# Minibinder side chains at the arabinose operon regulatory protein interface

The target is the arabinose operon regulatory protein from Enterobacterales.

Target sequence: MIEACQYVTNHLASEVKIEEVARHVCLSPSRLAHLFREQMGVNLLRWREDQRVIRAKLLLQTTQEPIASVGREVGYDDQLYFSRVFRKRVGVSPSDFRRRNQDAHDSLAAQTAWPLARSAIS

Starting binder sequence: MKEKTIREFIKLLSEEEKKELLFRLYRMFAILNKMDEAVVSMLKKVDKSSKSKEAEYMKMELQRIDNVITVMLIQIYLLIEIINEELKEKEQ

In silico complex, binder last:
């Protein structure tokens, strides 16, 4: 199961099919889907979307990249689709999320945030 | 500075200890995302149901809860990235 999560994380921005992940971990697609949901509590594609959304939040907070560029970096080539997914999962648009966090950057969230290293993001 | 210190600690862990920590972090990430989904769902309900000053205060409080969960998720995400990097270096 760790190997499946690692594979998805290493290919976060790519179109990764469940069959490809299953082959990597030497399981059938149906067995992988079952074990992943059993052990993780969510299906694999939802887990990938969760990862993409969190990375997007990080980029929106720590960079001034255009919204379209943030979307592409986390695996969404279409800005409108990225904004729809983000709004559905987060409750606000990517633009509004960035603006709101700029207004609150001296807030509790800014004070408790892990010091953001440049090593993995740029 | 703090990232370098964390990497030094992770380098001291065995491969099995790194994998155990990684698995627990993956599970924590999934749990926190479910909690965040619940908070976002409540935000949407408050936003649709009322336009009062009281509703605006409730939205602000729920947004603060969501912000805390987001910070936790980002921290977990960054730790996962570091552990995965250290595991890759050992395999290569």
């Amino acid at each position: 199961m760790i190997e499946a999560c690692q594979y998805v994380t290493n290919h976060l921005a790519s179109e990764v099919k469940i069959e490809e992940v299953a082959r990597h971990v030497c399981l059938s697609p149906s067995r992988l889907a079952h074990l992943f949901r059993e052990q993780m509590g969510v299906n694999l594609l939802r887990w990938r979307e969760d990862q993409r959304v969190i990375r997007a939040k990080l980029l929106l907070q720590t960079t001034q990249e255009p919204i379209a560029s943030v979307g592409r970096e986390v695996g969404y080539d279409d800005q409108l689709y990225f904004s729809r997914v983000f709004r559905k999962r987060v409750g606000v648009s990517p633009s509004d999320f960035r603006r709101r966090n700029q207004d609150a950057h001296d807030s509790l969230a800014a004070q408790t945030a892990w010091p953001l290293a440049r090593s993995a993001i740029s | 500075m703090k990232e370098k210190t964390i990497r030094e600690f992770i380098k001291l862990l065995s491969e099995e200890e790194k994998k155990e920590l990684l698995f627990r972090l993956y599970r924590m990430f999934a749990i926190l995302n479910k909690m965040d989904e619940a908070v976002v769902s409540m935000l949407k309900k408050v936003d649709k149901s009322s336009k009062s000053k009281e509703a605006e205060y409730m939205k602000m409080e729920l947004q603060r809860i969501d912000n805390v969960i987001t910070v936790m998720l980002i921290q977990i995400y960054l730790l996962i990235e570091i552990i995965n990097e250290e595991l890759k270096e050992k395999e290569q």

Nothing here was measured: all structures and effects on binding are computed predictions.

## The binder's N-terminus and the target's basic residues

Round 1 tests the double replacement K2T/I6A, whose predicted annotation is affinity-neutral. Binder K2, in a loop, rests against target P115, whereas threonine only grazes target W114. In helix 1, alanine keeps the contact that I6 makes with W114. Long side chains seem dispensable here, and the starting design remains the parent sequence.

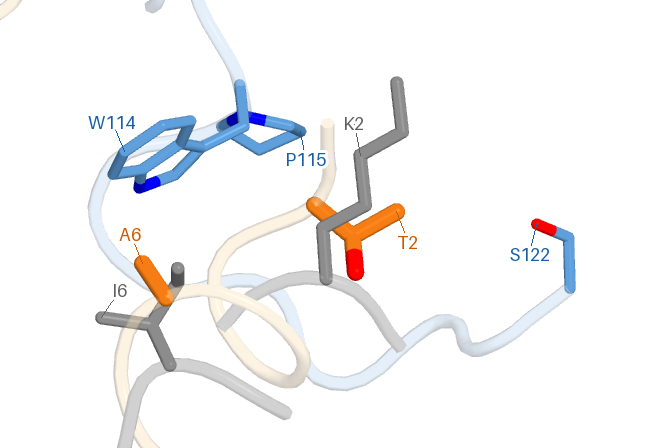
K2T/I6A beside target W114 and P115, with old side chains gray, new ones orange and target residues blue. Only one of the repeated predictions is pictured each time, with dashes for its possible hydrogen bonds; the description keeps to bonds found in a majority of the models.

In round 2, modelled binding appears enhanced in the presence of E37D. The glutamate in helix 2 forms a salt bridge with target R46, while aspartate bridges both R46 and R89. Being one methylene shorter probably places the carboxylate within reach of both arginines. E37D enters the parent sequence.

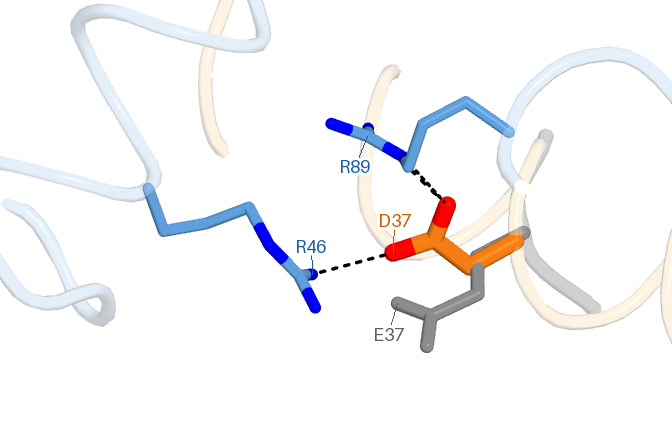
E37D with target R46 and R89.

With T70I in round 3, predicted affinity drops sharply. The threonine in helix 3 both packs against target K57 and hydrogen-bonds to it. Isoleucine retains the packing but has no hydroxyl, which likely accounts for part of the loss. Farther away, binder K88 loses its hydrogen bond to target N10. The replacement is discarded.

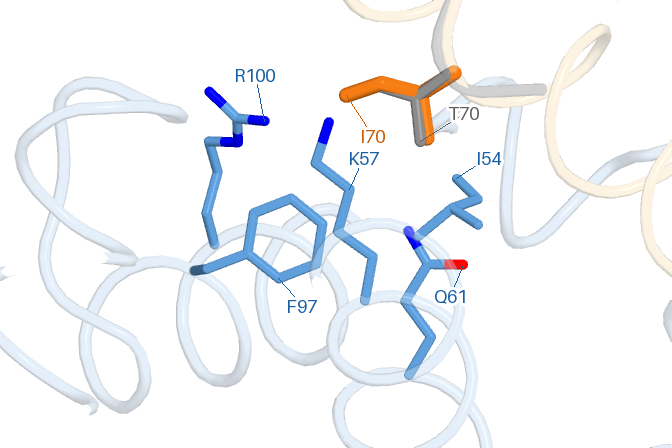
T70I among target I54, K57 and Q61.

## Along binder helices 2 and 3

Under A30I in round 4, predicted binding is preserved. Alanine in helix 2 only brushes target M40, V42 and W47, and isoleucine packs against all three. Binder F23 also gains target M40, but binder K34 loses target V42, so the changes may offset each other. The parent sequence keeps alanine.

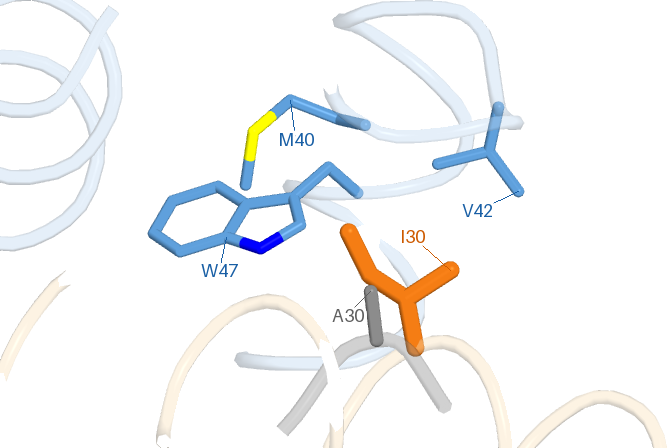
A30I facing target M40, V42 and W47.

Round 5 brings K88Q, annotated by prediction as affinity-neutral. The helix 3 lysine hydrogen-bonds to target N10, which glutamine scarcely reaches, while binder Q63 gains a hydrogen bond to target R100. The lysine's bond is apparently minor or compensated, and K88 stays.

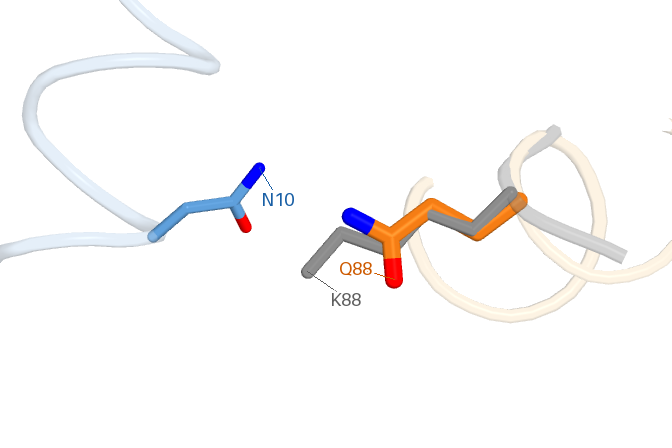
K88Q next to target N10.

In round 6, modelled binding appears unaffected by F23Y/V71N. Tyrosine in helix 2 lies against target I2, as phenylalanine does. In helix 3, asparagine gives up valine's faint contacts with target L108 and T112. The pair seems to leave the important packing intact, and neither replacement is kept.

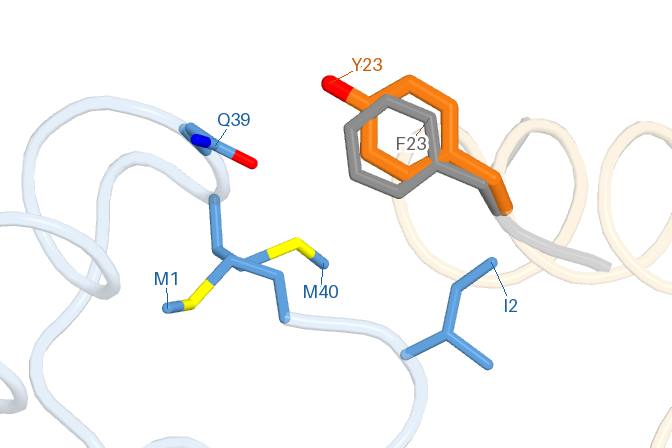
F23Y near target M1, I2, Q39 and M40.

In the event of D66L, in round 7, affinity is expected to decrease. The helix 3 aspartate has no lasting target contact, leucine only skims target V90, and binder Q75 gains a hydrogen bond to target T112. These contacts do not explain the decline, though losing a negative charge near target R100 might. D66 is retained.

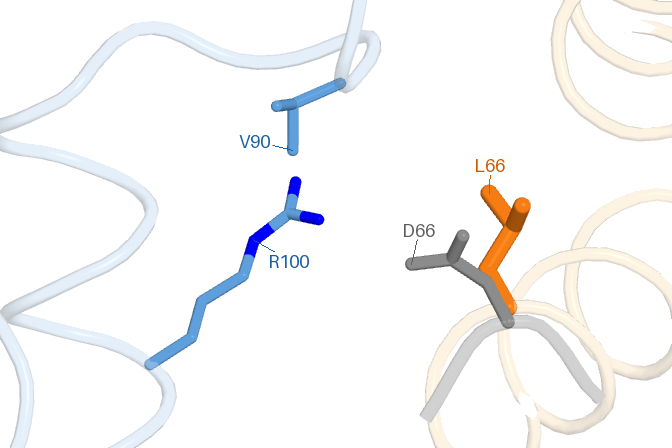
D66L with target V90 and R100.

## Facing the target's first helix

Under L22H in round 8, predicted binding is impaired. Both side chains pack against target Q6 from helix 2, but binder Y77 loses target L58, and binder N84 and K88 lose their hydrogen bonds to target Q6 and N10. The polar, flat imidazole may disturb how helix 3 sits on the target. The parent sequence keeps leucine.

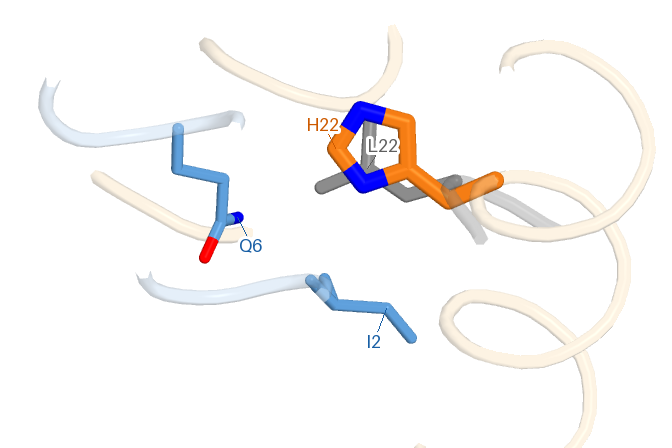
L22H beside target I2 and Q6.

Round 9 tests Y26F, and the predicted annotation is affinity-enhancing. Tyrosine in helix 2 packs against target I2, C5, M40 and W47, whereas phenylalanine settles against C5, Q6 and W47. Binder F23 picks up target M40, and binder N84 takes over the hydrogen bond to target N10 from binder K88. Removing the hydroxyl plausibly spares the cost of burying a polar group in a largely nonpolar site. Y26F is carried forward.

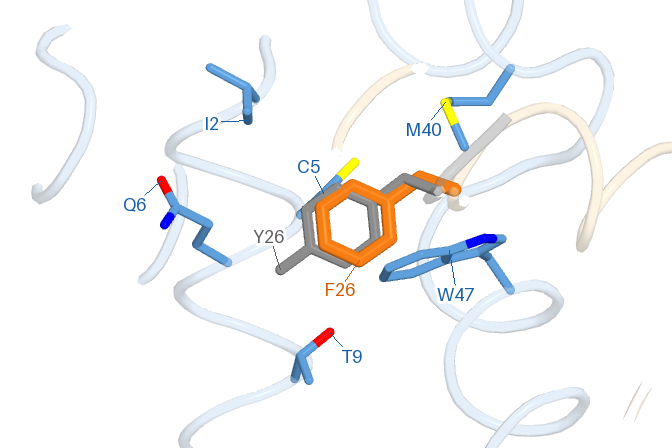
Y26F among target I2, C5, Q6, M40 and W47.

## Around target L58 and L116

In the presence of E3Q, in round 10, modelled binding appears unchanged. The helix 1 glutamate rests on target L116, while glutamine finds no stable partner, and binder I74 gains packing with target L58. Neither the charge nor the L116 contact seems important, and E3 stays.

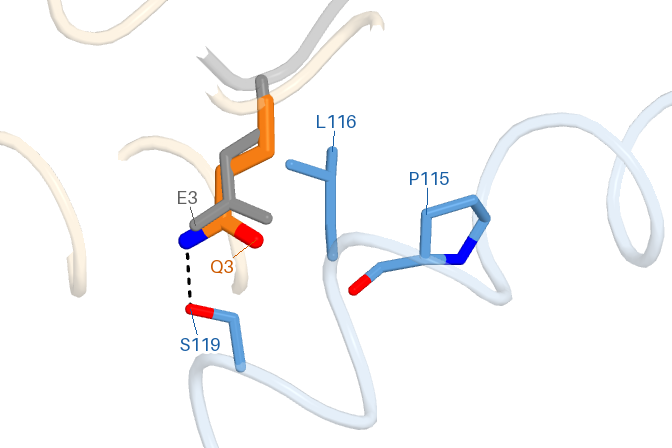
E3Q near target P115, L116 and S119.

With L78I in round 11, affinity is expected to stay put. Leucine in helix 3 packs against target L116, but isoleucine, branched closer to the backbone, makes only glancing contact with L116 and L58. The looser fit has no evident cost, and the parent sequence is unchanged.

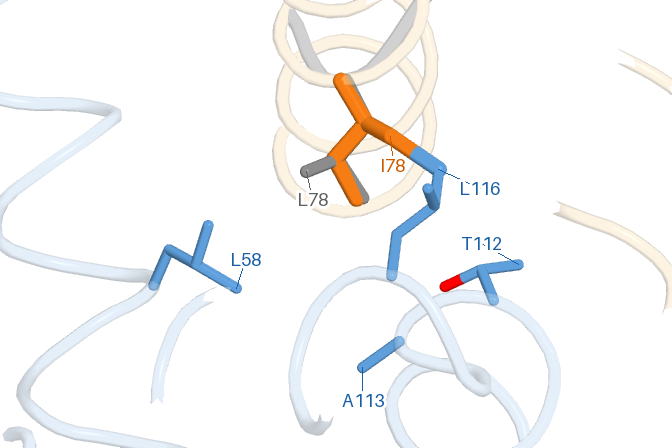
L78I between target L58 and L116.

Under F23I/I74H in round 12, predicted binding is severely impaired. Binder F23 covers target M1, I2 and M40, whereas isoleucine hardly reaches M1 and M40. In helix 3, histidine packs against target I54, replacing light contacts with I54, L58 and Q61. Losing the aromatic ring at 23, putting a polar ring beside nonpolar residues at 74, or both could be responsible. The pair is dropped.

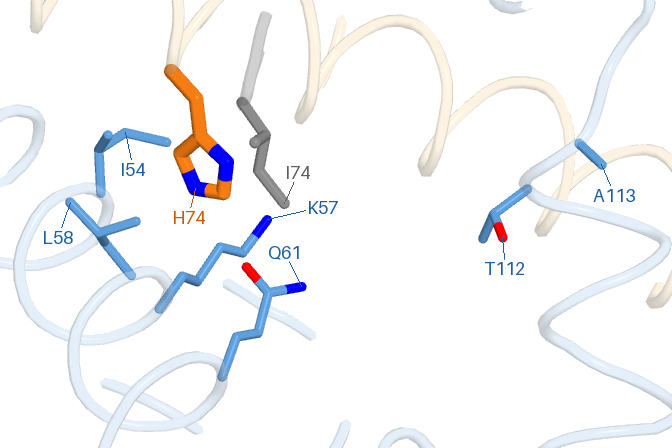
I74H with target I54, K57, L58 and Q61.

For I82W in round 13, the computed annotation is affinity-neutral. The helix 3 isoleucine packs against target L116, while the much larger tryptophan holds no consistent target contact. Once again L116 appears to contribute little, and I82 is retained.

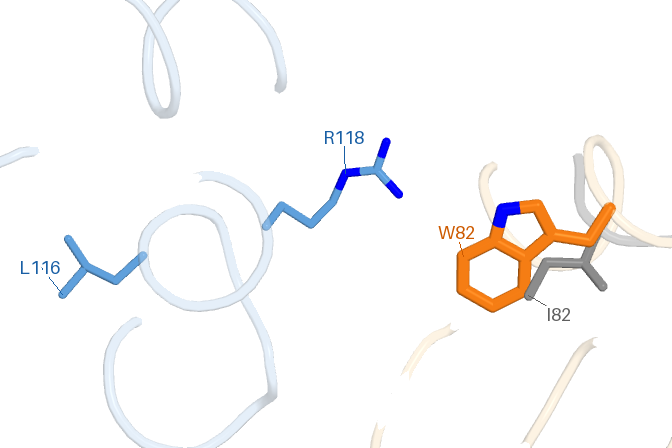
I82W near target L116 and R118.

## The target's two termini and the helix 3 face

In round 14, modelled binding appears enhanced with F23W/R64Y. Tryptophan keeps phenylalanine's contacts with target M1, I2 and M40 and extends to Q39. In helix 3, R64 has no persistent partner, and tyrosine just grazes target Q111. The broader indole ring is a plausible source of the gain, but neither replacement is tested alone. Both join the parent sequence.

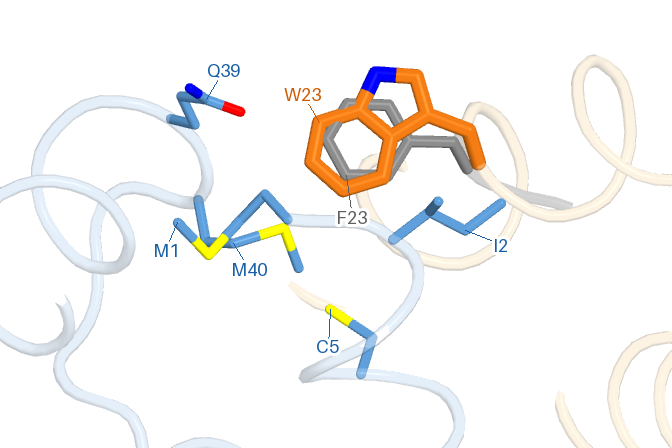
F23W against target M1, I2, Q39 and M40.

Round 15 repeats E3Q on this parent sequence, and affinity is expected to hold steady. This time glutamate lacks a stable contact and glutamine packs against target L116. Binder V71, Q75 and L78 also gain contacts with target W114 or L116. Contacts in this loop seem to come and go with little consequence, and E3Q is again left out.

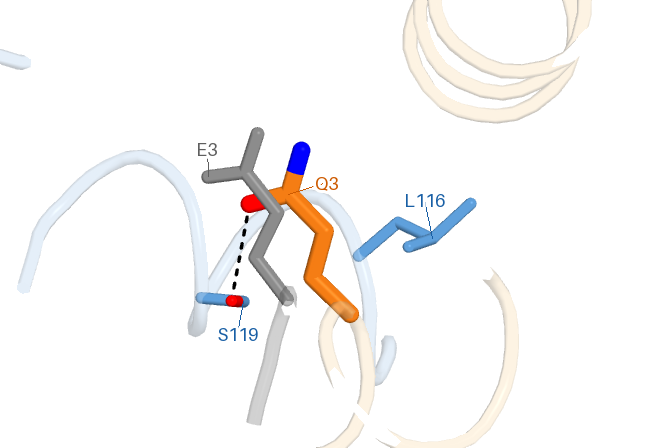
E3Q with target L116 and S119.

Under R24A/I80Q in round 16, predicted binding is preserved. Position 24 in helix 2 has no regular target contact with either side chain. In helix 3, glutamine exchanges isoleucine's slight contact with target T9 for a hydrogen bond to Q51, and binder N84 bonds to T9. The new bonds may merely repay the cost of shedding water. Neither replacement is adopted.

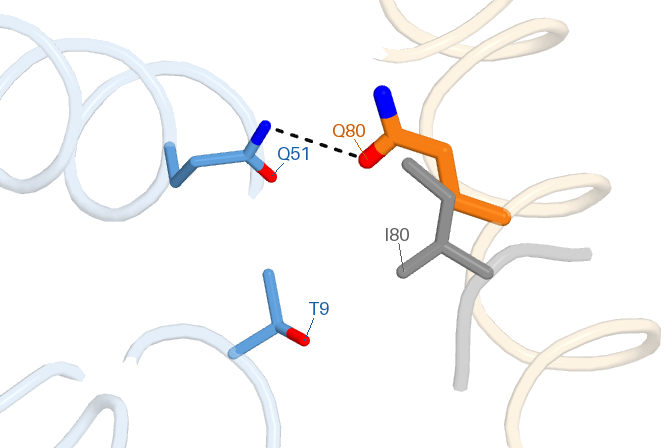
I80Q between target T9 and Q51.

Round 17 tests V71F/L79E in helix 3, with a predicted annotation of affinity-neutral. Phenylalanine packs against target L108 just as valine does, and neither residue at 79 engages the target. The added bulk and charge find no new partners, and the parent sequence stands.

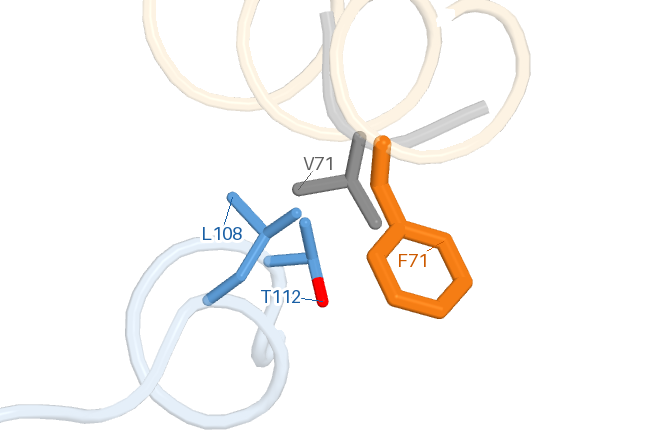
V71F beside target L108 and T112.

In the presence of T70D/Y77F, in round 18, modelled binding appears diminished. Aspartate still packs against target K57 but trades threonine's hydrogen bond for a salt bridge. Phenylalanine, also in helix 3, keeps target I54 and R55 and gains L12, but loses L58 and tyrosine's hydrogen bond to R55. Either lost hydroxyl could matter, and new binder packing on target L116 does not compensate. Both replacements are discarded.

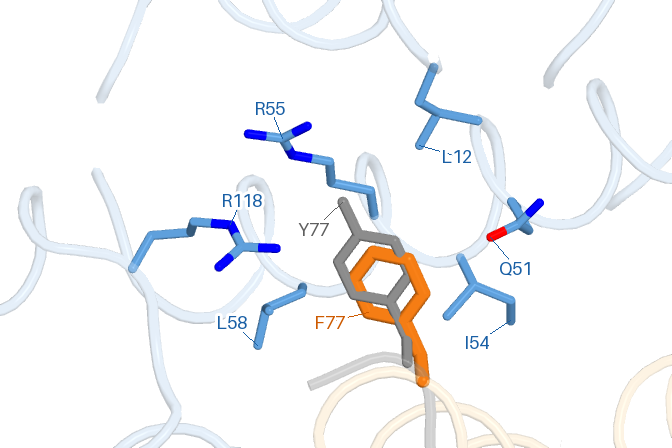
Y77F among target L12, I54, R55 and L58.

## The interface as a whole

The best design carries F23W/Y26F/E37D/R64Y. It is predicted to bind far better than the starting design, and its interface is modelled with confidence.

Final binder sequence: MKEKTIREFIKLLSEEEKKELLWRLFRMFAILNKMDDAVVSMLKKVDKSSKSKEAEYMKMELQYIDNVITVMLIQIYLLIEIINEELKEKEQ

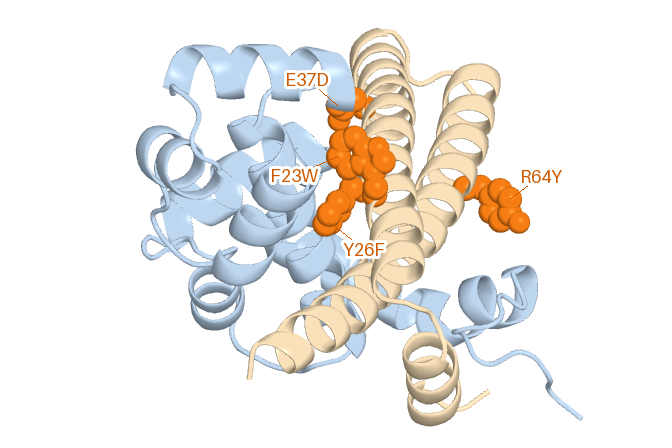
The final complex, with the target pale blue, the binder pale orange and side chains that differ from the start as orange spheres.

The predictions favor nonpolar side chains in helix 2 against the patch around target I2, C5, M40 and W47: leucine over histidine at binder position 22, and phenylalanine over tyrosine at 26. They also point to a large aromatic at 23, although that position only changes alongside others. At 37, they favor an aspartate that reaches both target R46 and R89.

Around target I54, R55, K57 and L58, the models favor keeping binder T70 with its hydrogen bond and, less certainly, I74 and Y77. Binder F29 and L73 on target I54, and the salt bridge from binder D36 to target K57, are present in both the starting and final designs but are untested.

The predictions argue against isoleucine at 70, leucine at 66, histidine at 22, and the pairs F23I/I74H and T70D/Y77F. Adding or removing contacts around target L108 to L116 makes little predicted difference on its own.